# A minibinder against a Bacillota nucleotidyltransferase domain

## The starting design

The starting design was a 90-residue minibinder modelled against a polymerase beta nucleotidyltransferase domain-containing protein from Bacillota. All structures and binding effects described here were computed, not measured.

Target: MNTLTKSNKMIVKQIRERMELFESFEQVYLFGSVLNFSTTYNDIDILIIYKEYSSEIGEQFKIIAEELGKVCGSFIDLTALSVEEEKDVVFLKKLKSHYLQMK

Starting binder: MKKKEFQISDNISIVISLSENMVTLELRSKGSHPLFFSFSRERYDEKFGNGELTDSTLIEVYREKAKRFEEKFDSESSRLAEFLNELKNQ

Predicted complex (target, then binder):
Amino acid sequence: MNTLTKSNKMIVKQIRERMELFESFEQVYLFGSVLNFSTTYNDIDILIIYKEYSSEIGEQFKIIAEELGKVCGSFIDLTALSVEEEKDVVFLKKLKSHYLQMK
Amino acid sequence: MKKKEFQISDNISIVISLSENMVTLELRSKGSHPLFFSFSRERYDEKFGNGELTDSTLIEVYREKAKRFEEKFDSESSRLAEFLNELKNQ
Repeated sequence: MNTLTKSNKMIVKQIRERMELFESFEQVYLFGSVLNFSTTYNDIDILIIYKEYSSEIGEQFKIIAEELGKVCGSFIDLTALSVEEEKDVVFLKKLKSHYLQMK
Repeated sequence: MKKKEFQISDNISIVISLSENMVTLELRSKGSHPLFFSFSRERYDEKFGNGELTDSTLIEVYREKAKRFEEKFDSESSRLAEFLNELKNQ
């Protein structure tokens, strides 16, 4: 069974159809094995960047997690950090363009 | 939804939430913006059983996520390093 390849295409589509979920967030990226056309991957890796922290960011993150978990299945792996923390970790630069920017 | 907050040290706390489909971690430290992680409740249940929140299982989940984050991105950020150092003292 090689449904994982079909899952990659469906995952991108499902996220694109739900971009309003990310209205409060600055940037959204897919990265990791989900972007390879190989037949396997461990997780669907999503990076979310927020600009200003508020309690709404925490609440909206949980809503996003639940909605994507319902639709995209059990391998969703979400990470959110602020613009300031991204500057410290240099996450996107270390990906060397191996990401798909969705927002 | 089940929710627990853990004070790891004076500077570090973790809020862990379980919902129907997801486990969510909010990692806070003084002077920084929170980090958030979320992953499937199904994978949590498979690894830890009936999905109950216990301090040891949730800390182990956080440690594994933090370790994989550091390995994957090889960050020398002082804030991430601070989180990982606090966890090593558990």

The binder's fourth strand paired with a target strand, making backbone hydrogen bonds from Phe36 to the target's Ala80 and from Ser38 to its Leu78. On one side, binder residues 19 to 24 met the target helix carrying Phe61 and Glu66. On the other, the binder's second helix faced the target's acidic Asp45 and Asp77 and aromatic Phe31 and Phe91.

Each candidate was made from, and compared with, the best design so far, called the parent sequence.

## The paired strand and second helix

The first candidate had tryptophan in place of Phe36, which lay among the target's Tyr50, Tyr53, Gly58, Phe61 and Ala80, and phenylalanine in place of Lys72, which formed a salt bridge with the target's Asp45. The changes were predicted to weaken binding. Trp36 also reached the target's Ile57, while Phe72 traded the salt bridge for the target's Phe91. Crowding by either ring may have been responsible.

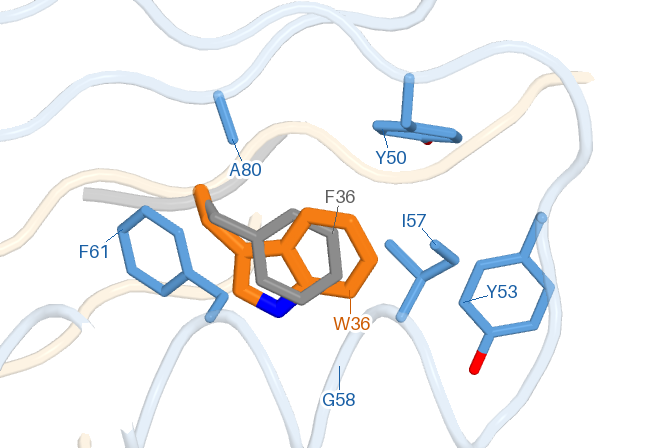
Tryptophan in place of Phe36 near the target's Tyr50, Tyr53 and Phe61, with the old side chain gray, the new one orange and target residues blue. These views use one predicted model apiece and draw its polar contacts as dashes; the text follows the consensus of the predictions, so the two can differ.

Next came valine in place of Phe73, which touched the target's Phe31, Phe91 and Leu95, and alanine in place of Ser77, which grazed its Val89. Swapping these in left an equally good predicted binder. Val73 kept the target's Phe91 and met Lys94, so a large ring seemed dispensable here.

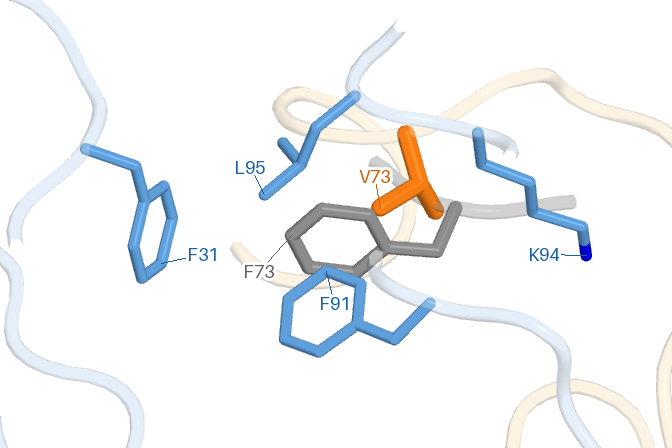
Valine in place of Phe73, with the target's Phe31, Phe91, Lys94 and Leu95.

Another candidate put glutamate in place of Ser38, beside the target's Phe61 and Leu78, and tryptophan in place of Arg43, which paired with the target's Asp43 and touched Phe75. The prediction was much poorer binding. No reliable bound arrangement emerged, leaving no contacts to interpret. Burying a charge against hydrophobic residues could have been costly, as could losing the salt bridge.

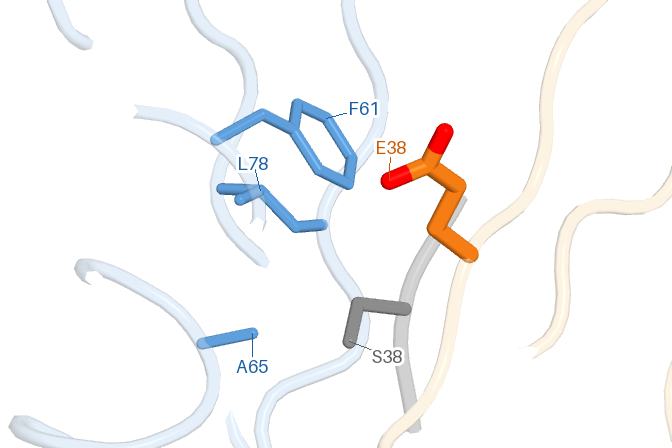
Glutamate in place of Ser38, with the target's Phe61, Ala65 and Leu78.

## The target's Glu66 helix and adjoining strand

Tyrosine in place of Asn21 altered a binder loop residue that hydrogen-bonded to the target's Glu66. As modelled, this appeared to enhance binding, and the candidate became the parent sequence. Tyr21 kept the backbone hydrogen bond, gave up the side-chain one and extended over the target's Gly69 and Lys70. Glycine leaves an open patch on a helix, which a larger side chain could plausibly cover.

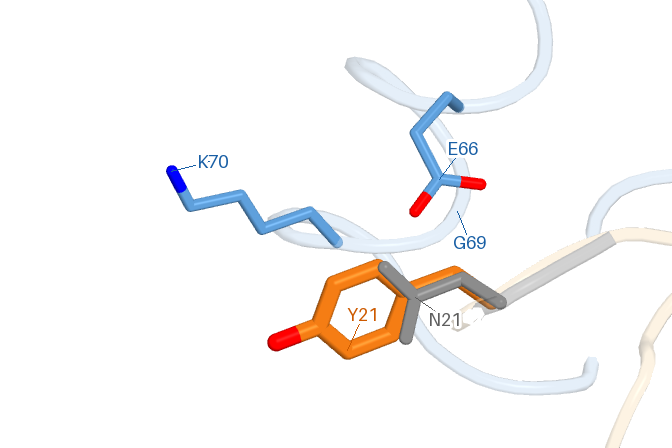
Tyrosine in place of Asn21, with the target's Glu66, Gly69 and Lys70.

The next candidate combined serine in place of Met22, valine in place of Thr24 and arginine in place of Lys65. On the target, Met22 had touched Ala65, Gly69 and Ile76, Thr24 had touched Phe61 and Lys62, and Lys65 had paired with Asp77. It likely ranked above the parent sequence, and all three changes were kept. Ser22 hydrogen-bonded to the target's Glu66, while Val24 and Arg65 retained their partners. The new bonds or valine's more hydrophobic surface may have helped, but neither was tested alone.

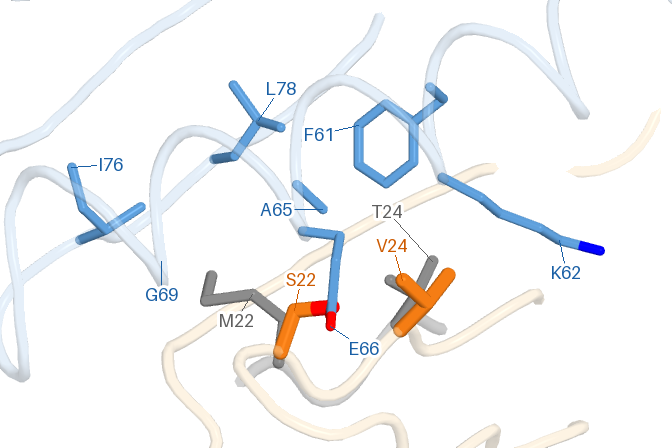
Serine in place of Met22 and valine in place of Thr24, with the target's Phe61, Lys62, Ala65 and Glu66.

Methionine in place of Phe37, which rested on the target's Thr79, came with valine in place of Leu80, which had no lasting target contact. Together they strengthened predicted binding and were carried forward. Met37 only brushed the target, but the binder's Phe69 gained contact with the target's Thr79, and Phe73 with its Leu47. The changes may have let the second helix settle closer.

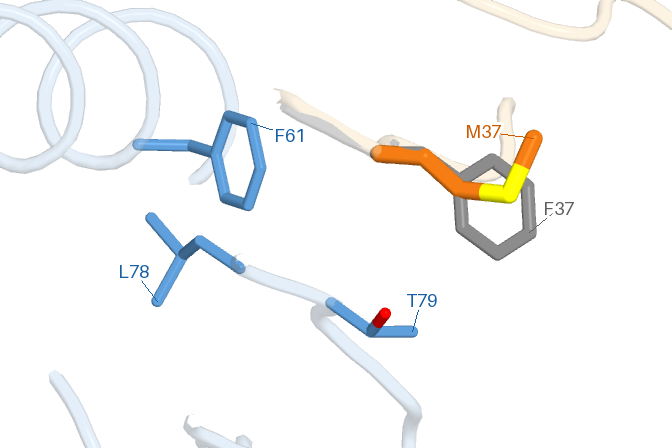
Methionine in place of Phe37, with the target's Phe61, Leu78 and Thr79.

Aspartate in place of Glu20 shortened a residue whose backbone bonded to the target's Glu66 despite their like charges. The swap left predicted binding about the same. Both the bond and the possible repulsion remained.

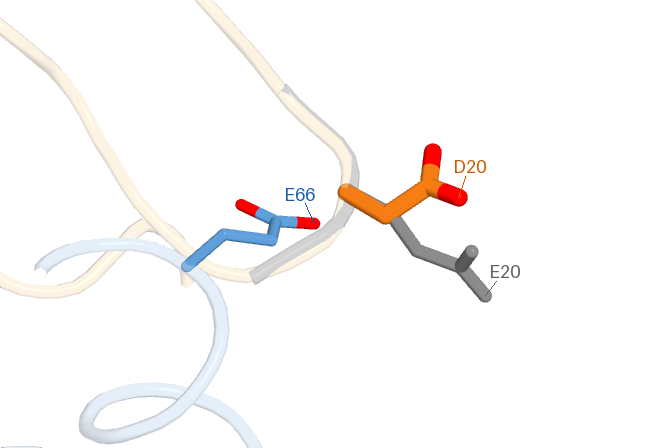
Aspartate in place of Glu20, with the target's Glu66.

Isoleucine in place of Val24, against the target's Phe61 and Lys62, accompanied phenylalanine in place of Met37, which skimmed its Phe61, Leu78 and Thr79. The computed result was poorer binding. Ile24 kept its partners and Phe37 returned to the target's Thr79, which the binder's Phe69 lost. This fitted the idea that the ring obstructed the second helix, although isoleucine could have contributed.

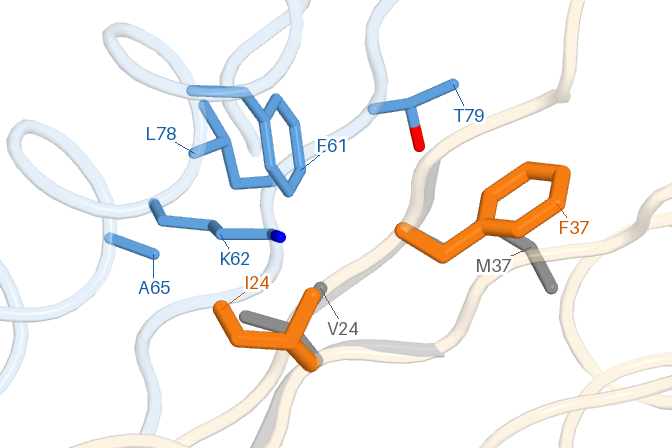
Isoleucine in place of Val24 and phenylalanine in place of Met37, with the target's Phe61, Lys62 and Thr79.

## The binder's His33 loop and second helix

One candidate had lysine in place of His33, which hydrogen-bonded to the target's Tyr50 and touched Tyr53 and Glu85, and serine in place of Leu53, away from the interface. In the model, this appeared to impair binding. Lys33 gained a salt bridge to the target's Glu85 but lost the hydrogen bond. Histidine's polar ring may have fitted better, or Ser53 may have unsettled the binder's fold.

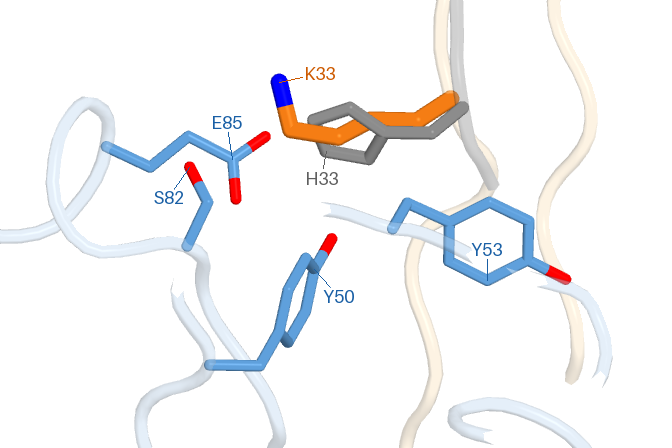
Lysine in place of His33, with the target's Tyr50, Tyr53, Ser82 and Glu85.

With lysine in place of Ser56, a second-helix residue lacking regular target contact, the binder likely ranked alongside the parent sequence. Lys56 also stayed clear of the target.

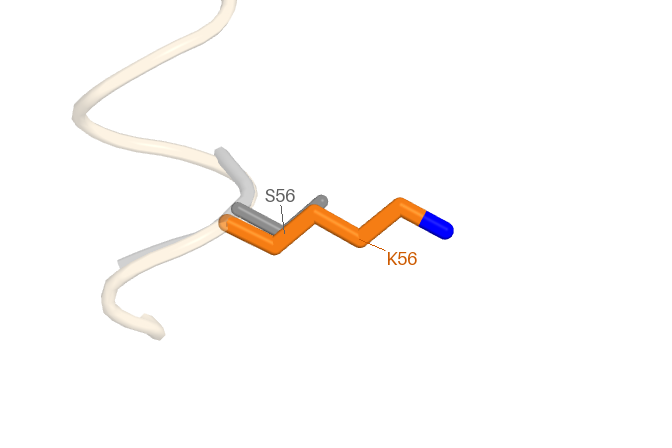
Lysine in place of Ser56, with no target residue near enough to draw.

Alanine in place of Ser38, next to the target's Phe61, came with methionine in place of Lys72, which touched its Phe31 and paired with Asp45 and Asp77. These made no difference to predicted binding. Ala38 preserved the strand pairing, while Met72 kept only the target's Phe31. Lysine's charge seemed expendable, perhaps because the binder's Arg65 and Arg68 served the same acidic patch.

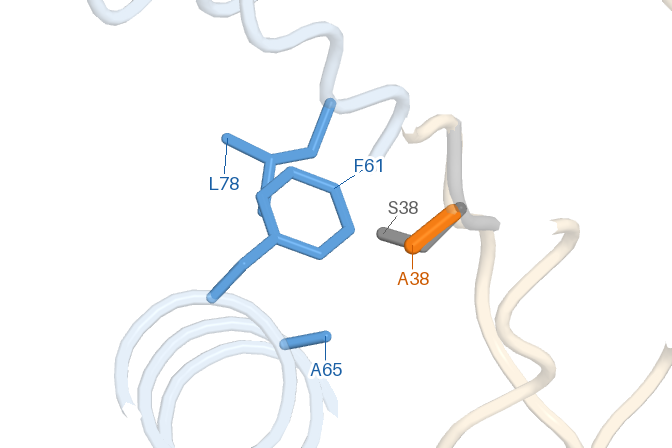
Alanine in place of Ser38, with the target's Phe61, Ala65 and Leu78.

Then came histidine in place of Glu26, phenylalanine in place of His33 and leucine in place of Arg68. On the target, Glu26 had grazed Lys62, His33 had bonded to Tyr50, and Arg68 had formed salt bridges with Asp43, Asp45 and Asp77. Swapping these in left a far weaker predicted binder. His26 brushed the target's Tyr53, Phe33 moved to its Ser82 and Glu84, and Leu68 made no lasting contact. The lost salt bridges and hydrogen bond were plausible causes, though their shares were unknown.

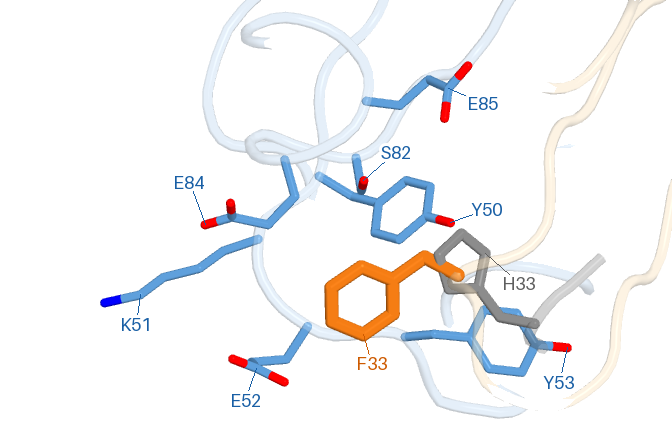
Phenylalanine in place of His33, with the target's Tyr50, Tyr53, Ser82 and Glu84.

## The binder's loops and fourth strand

The next candidate carried aspartate in place of Ser19, phenylalanine in place of Tyr21 and tyrosine in place of Phe36. On the target, Ser19 had grazed Glu66, Tyr21 had covered Glu66, Gly69 and Lys70, and Phe36 had nestled against Tyr53, Gly58 and Phe61. Predicted binding was much poorer. Asp19 brought negative charge near the target's Glu66, Phe21 lost its Gly69, and Tyr36 hydrogen-bonded to its Tyr53. Repulsion or a crowded pocket may have outweighed that new bond.

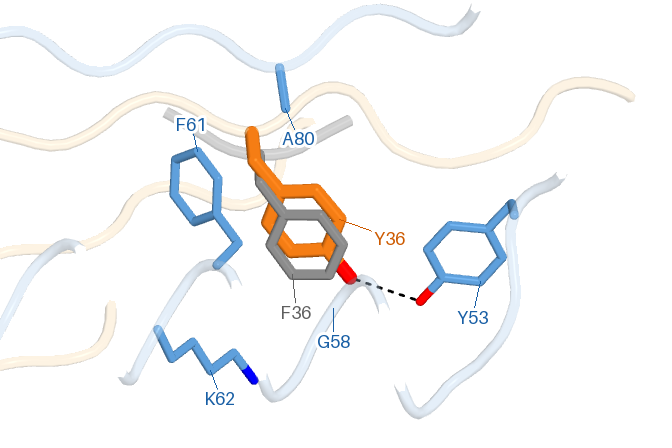
Tyrosine in place of Phe36, with the target's Tyr53, Gly58, Phe61 and Ala80.

Glutamate in place of Lys3, near the target's like-charged Lys62, joined arginine in place of Ser32 and serine in place of Thr54, both previously clear of the target. As modelled, binding appeared unaffected. Glu3 paired with the target's Lys62, and Arg32 with its Glu85 and Asp88. Water competes for such peripheral salt bridges, which may explain why they added little.

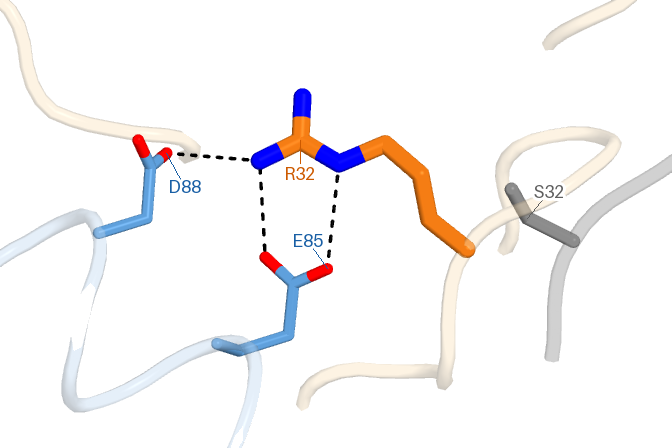
Arginine in place of Ser32, with the target's Glu85 and Asp88.

With isoleucine in place of Leu35, which lightly touched the target's Ala80, Leu81 and Glu85, the binder likely ranked level with the parent sequence. Ile35 sat more firmly against the latter two, but the binder's His33 lost its bond to the target's Tyr50, possibly offsetting any gain.

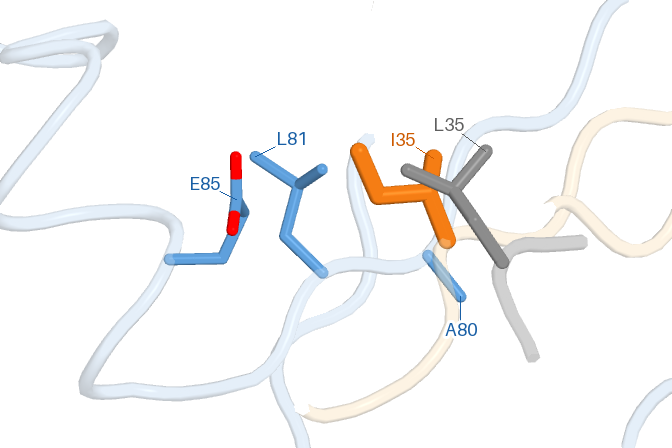
Isoleucine in place of Leu35, with the target's Ala80, Leu81 and Glu85.

Tyrosine in place of Asp74, which paired with the target's Lys94, came with glycine in place of Ser77, which brushed its Asp88. The changes left predicted binding about the same. Tyr74 only skimmed the target and Gly77 had no lasting contact, suggesting that this loop contributed little.

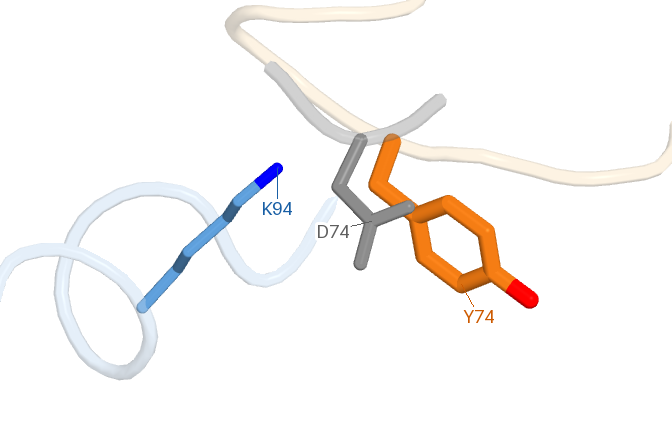
Tyrosine in place of Asp74, with the target's Lys94.

Another candidate had asparagine in place of Ser19, glutamine in place of Met37 and lysine in place of Arg68. Ser19 had lightly touched the target's Glu66, Met37 had skimmed its Phe61, Leu78 and Thr79, and Arg68 had spanned its acidic patch. Swapping these in gave a weaker predicted binder. Lys68 reached only the target's Asp43, and the binder's Phe69 and Phe73 lost the target's Thr79 and Leu47, respectively. Lysine's narrower charged tip or glutamine's polarity may have loosened the second helix.

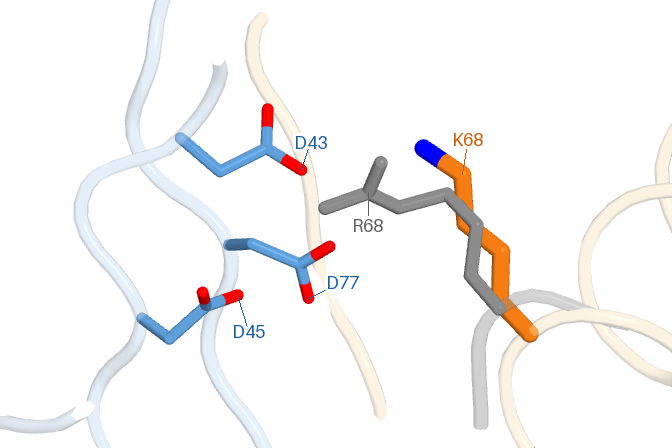
Lysine in place of Arg68, with the target's Asp43, Asp45 and Asp77.

Leucine in place of Tyr21, over the target's Glu66, Gly69 and Lys70, accompanied phenylalanine in place of Leu35, which grazed its Ala80, Leu81 and Glu85. The prediction was essentially unchanged binding. The binder shifted position, with Leu21 losing the target's Gly69 and Phe35 reaching its Phe91, so losses and gains may have balanced.

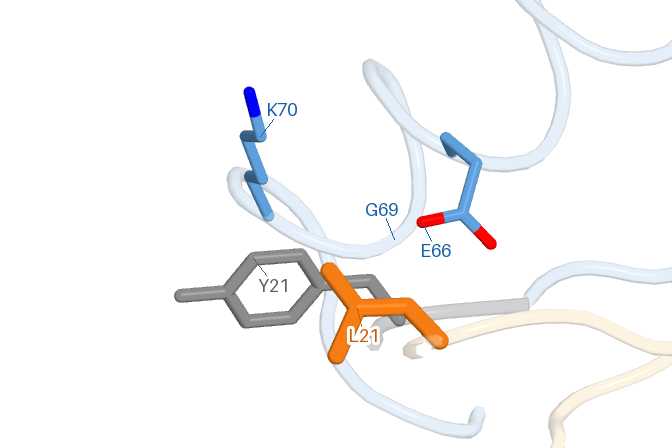
Leucine in place of Tyr21, with the target's Glu66, Gly69 and Lys70.

## The whole interface

The best design carried Tyr21, Ser22, Val24, Met37, Arg65 and Val80. It was predicted to bind far better than the starting design, with a confidently modelled interface.

Final binder: MKKKEFQISDNISIVISLSEYSVVLELRSKGSHPLFMSFSRERYDEKFGNGELTDSTLIEVYRERAKRFEEKFDSESSRVAEFLNELKNQ

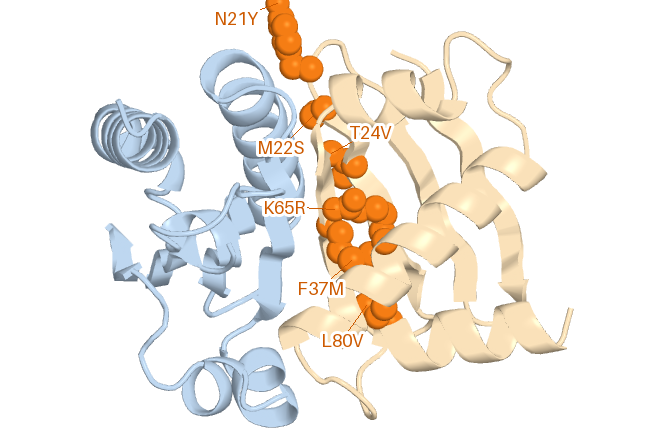
The final complex, with the target pale blue, the binder pale orange and side chains differing from the start as orange spheres.

The predictions favored a strand paired with the target's Leu78 and Ala80, with phenylalanine at binder position 36 and a small, uncharged residue at 38. Against the target's Glu66 helix, they favored a large side chain at binder position 21, where tyrosine was the only change to help on its own, along with serine at 22 and valine at 24. Elsewhere on the binder, they favored histidine at 33, flexible hydrophobic methionine at 37, and arginines at 43, 65 and 68 facing the target's aspartates.

Changes to avoid, though seen only in combinations, included enlarging the binder's Phe36, replacing His33, Arg43 or Arg68, and placing acids at 19 or 38. Extra salt bridges at the rim brought no predicted gain.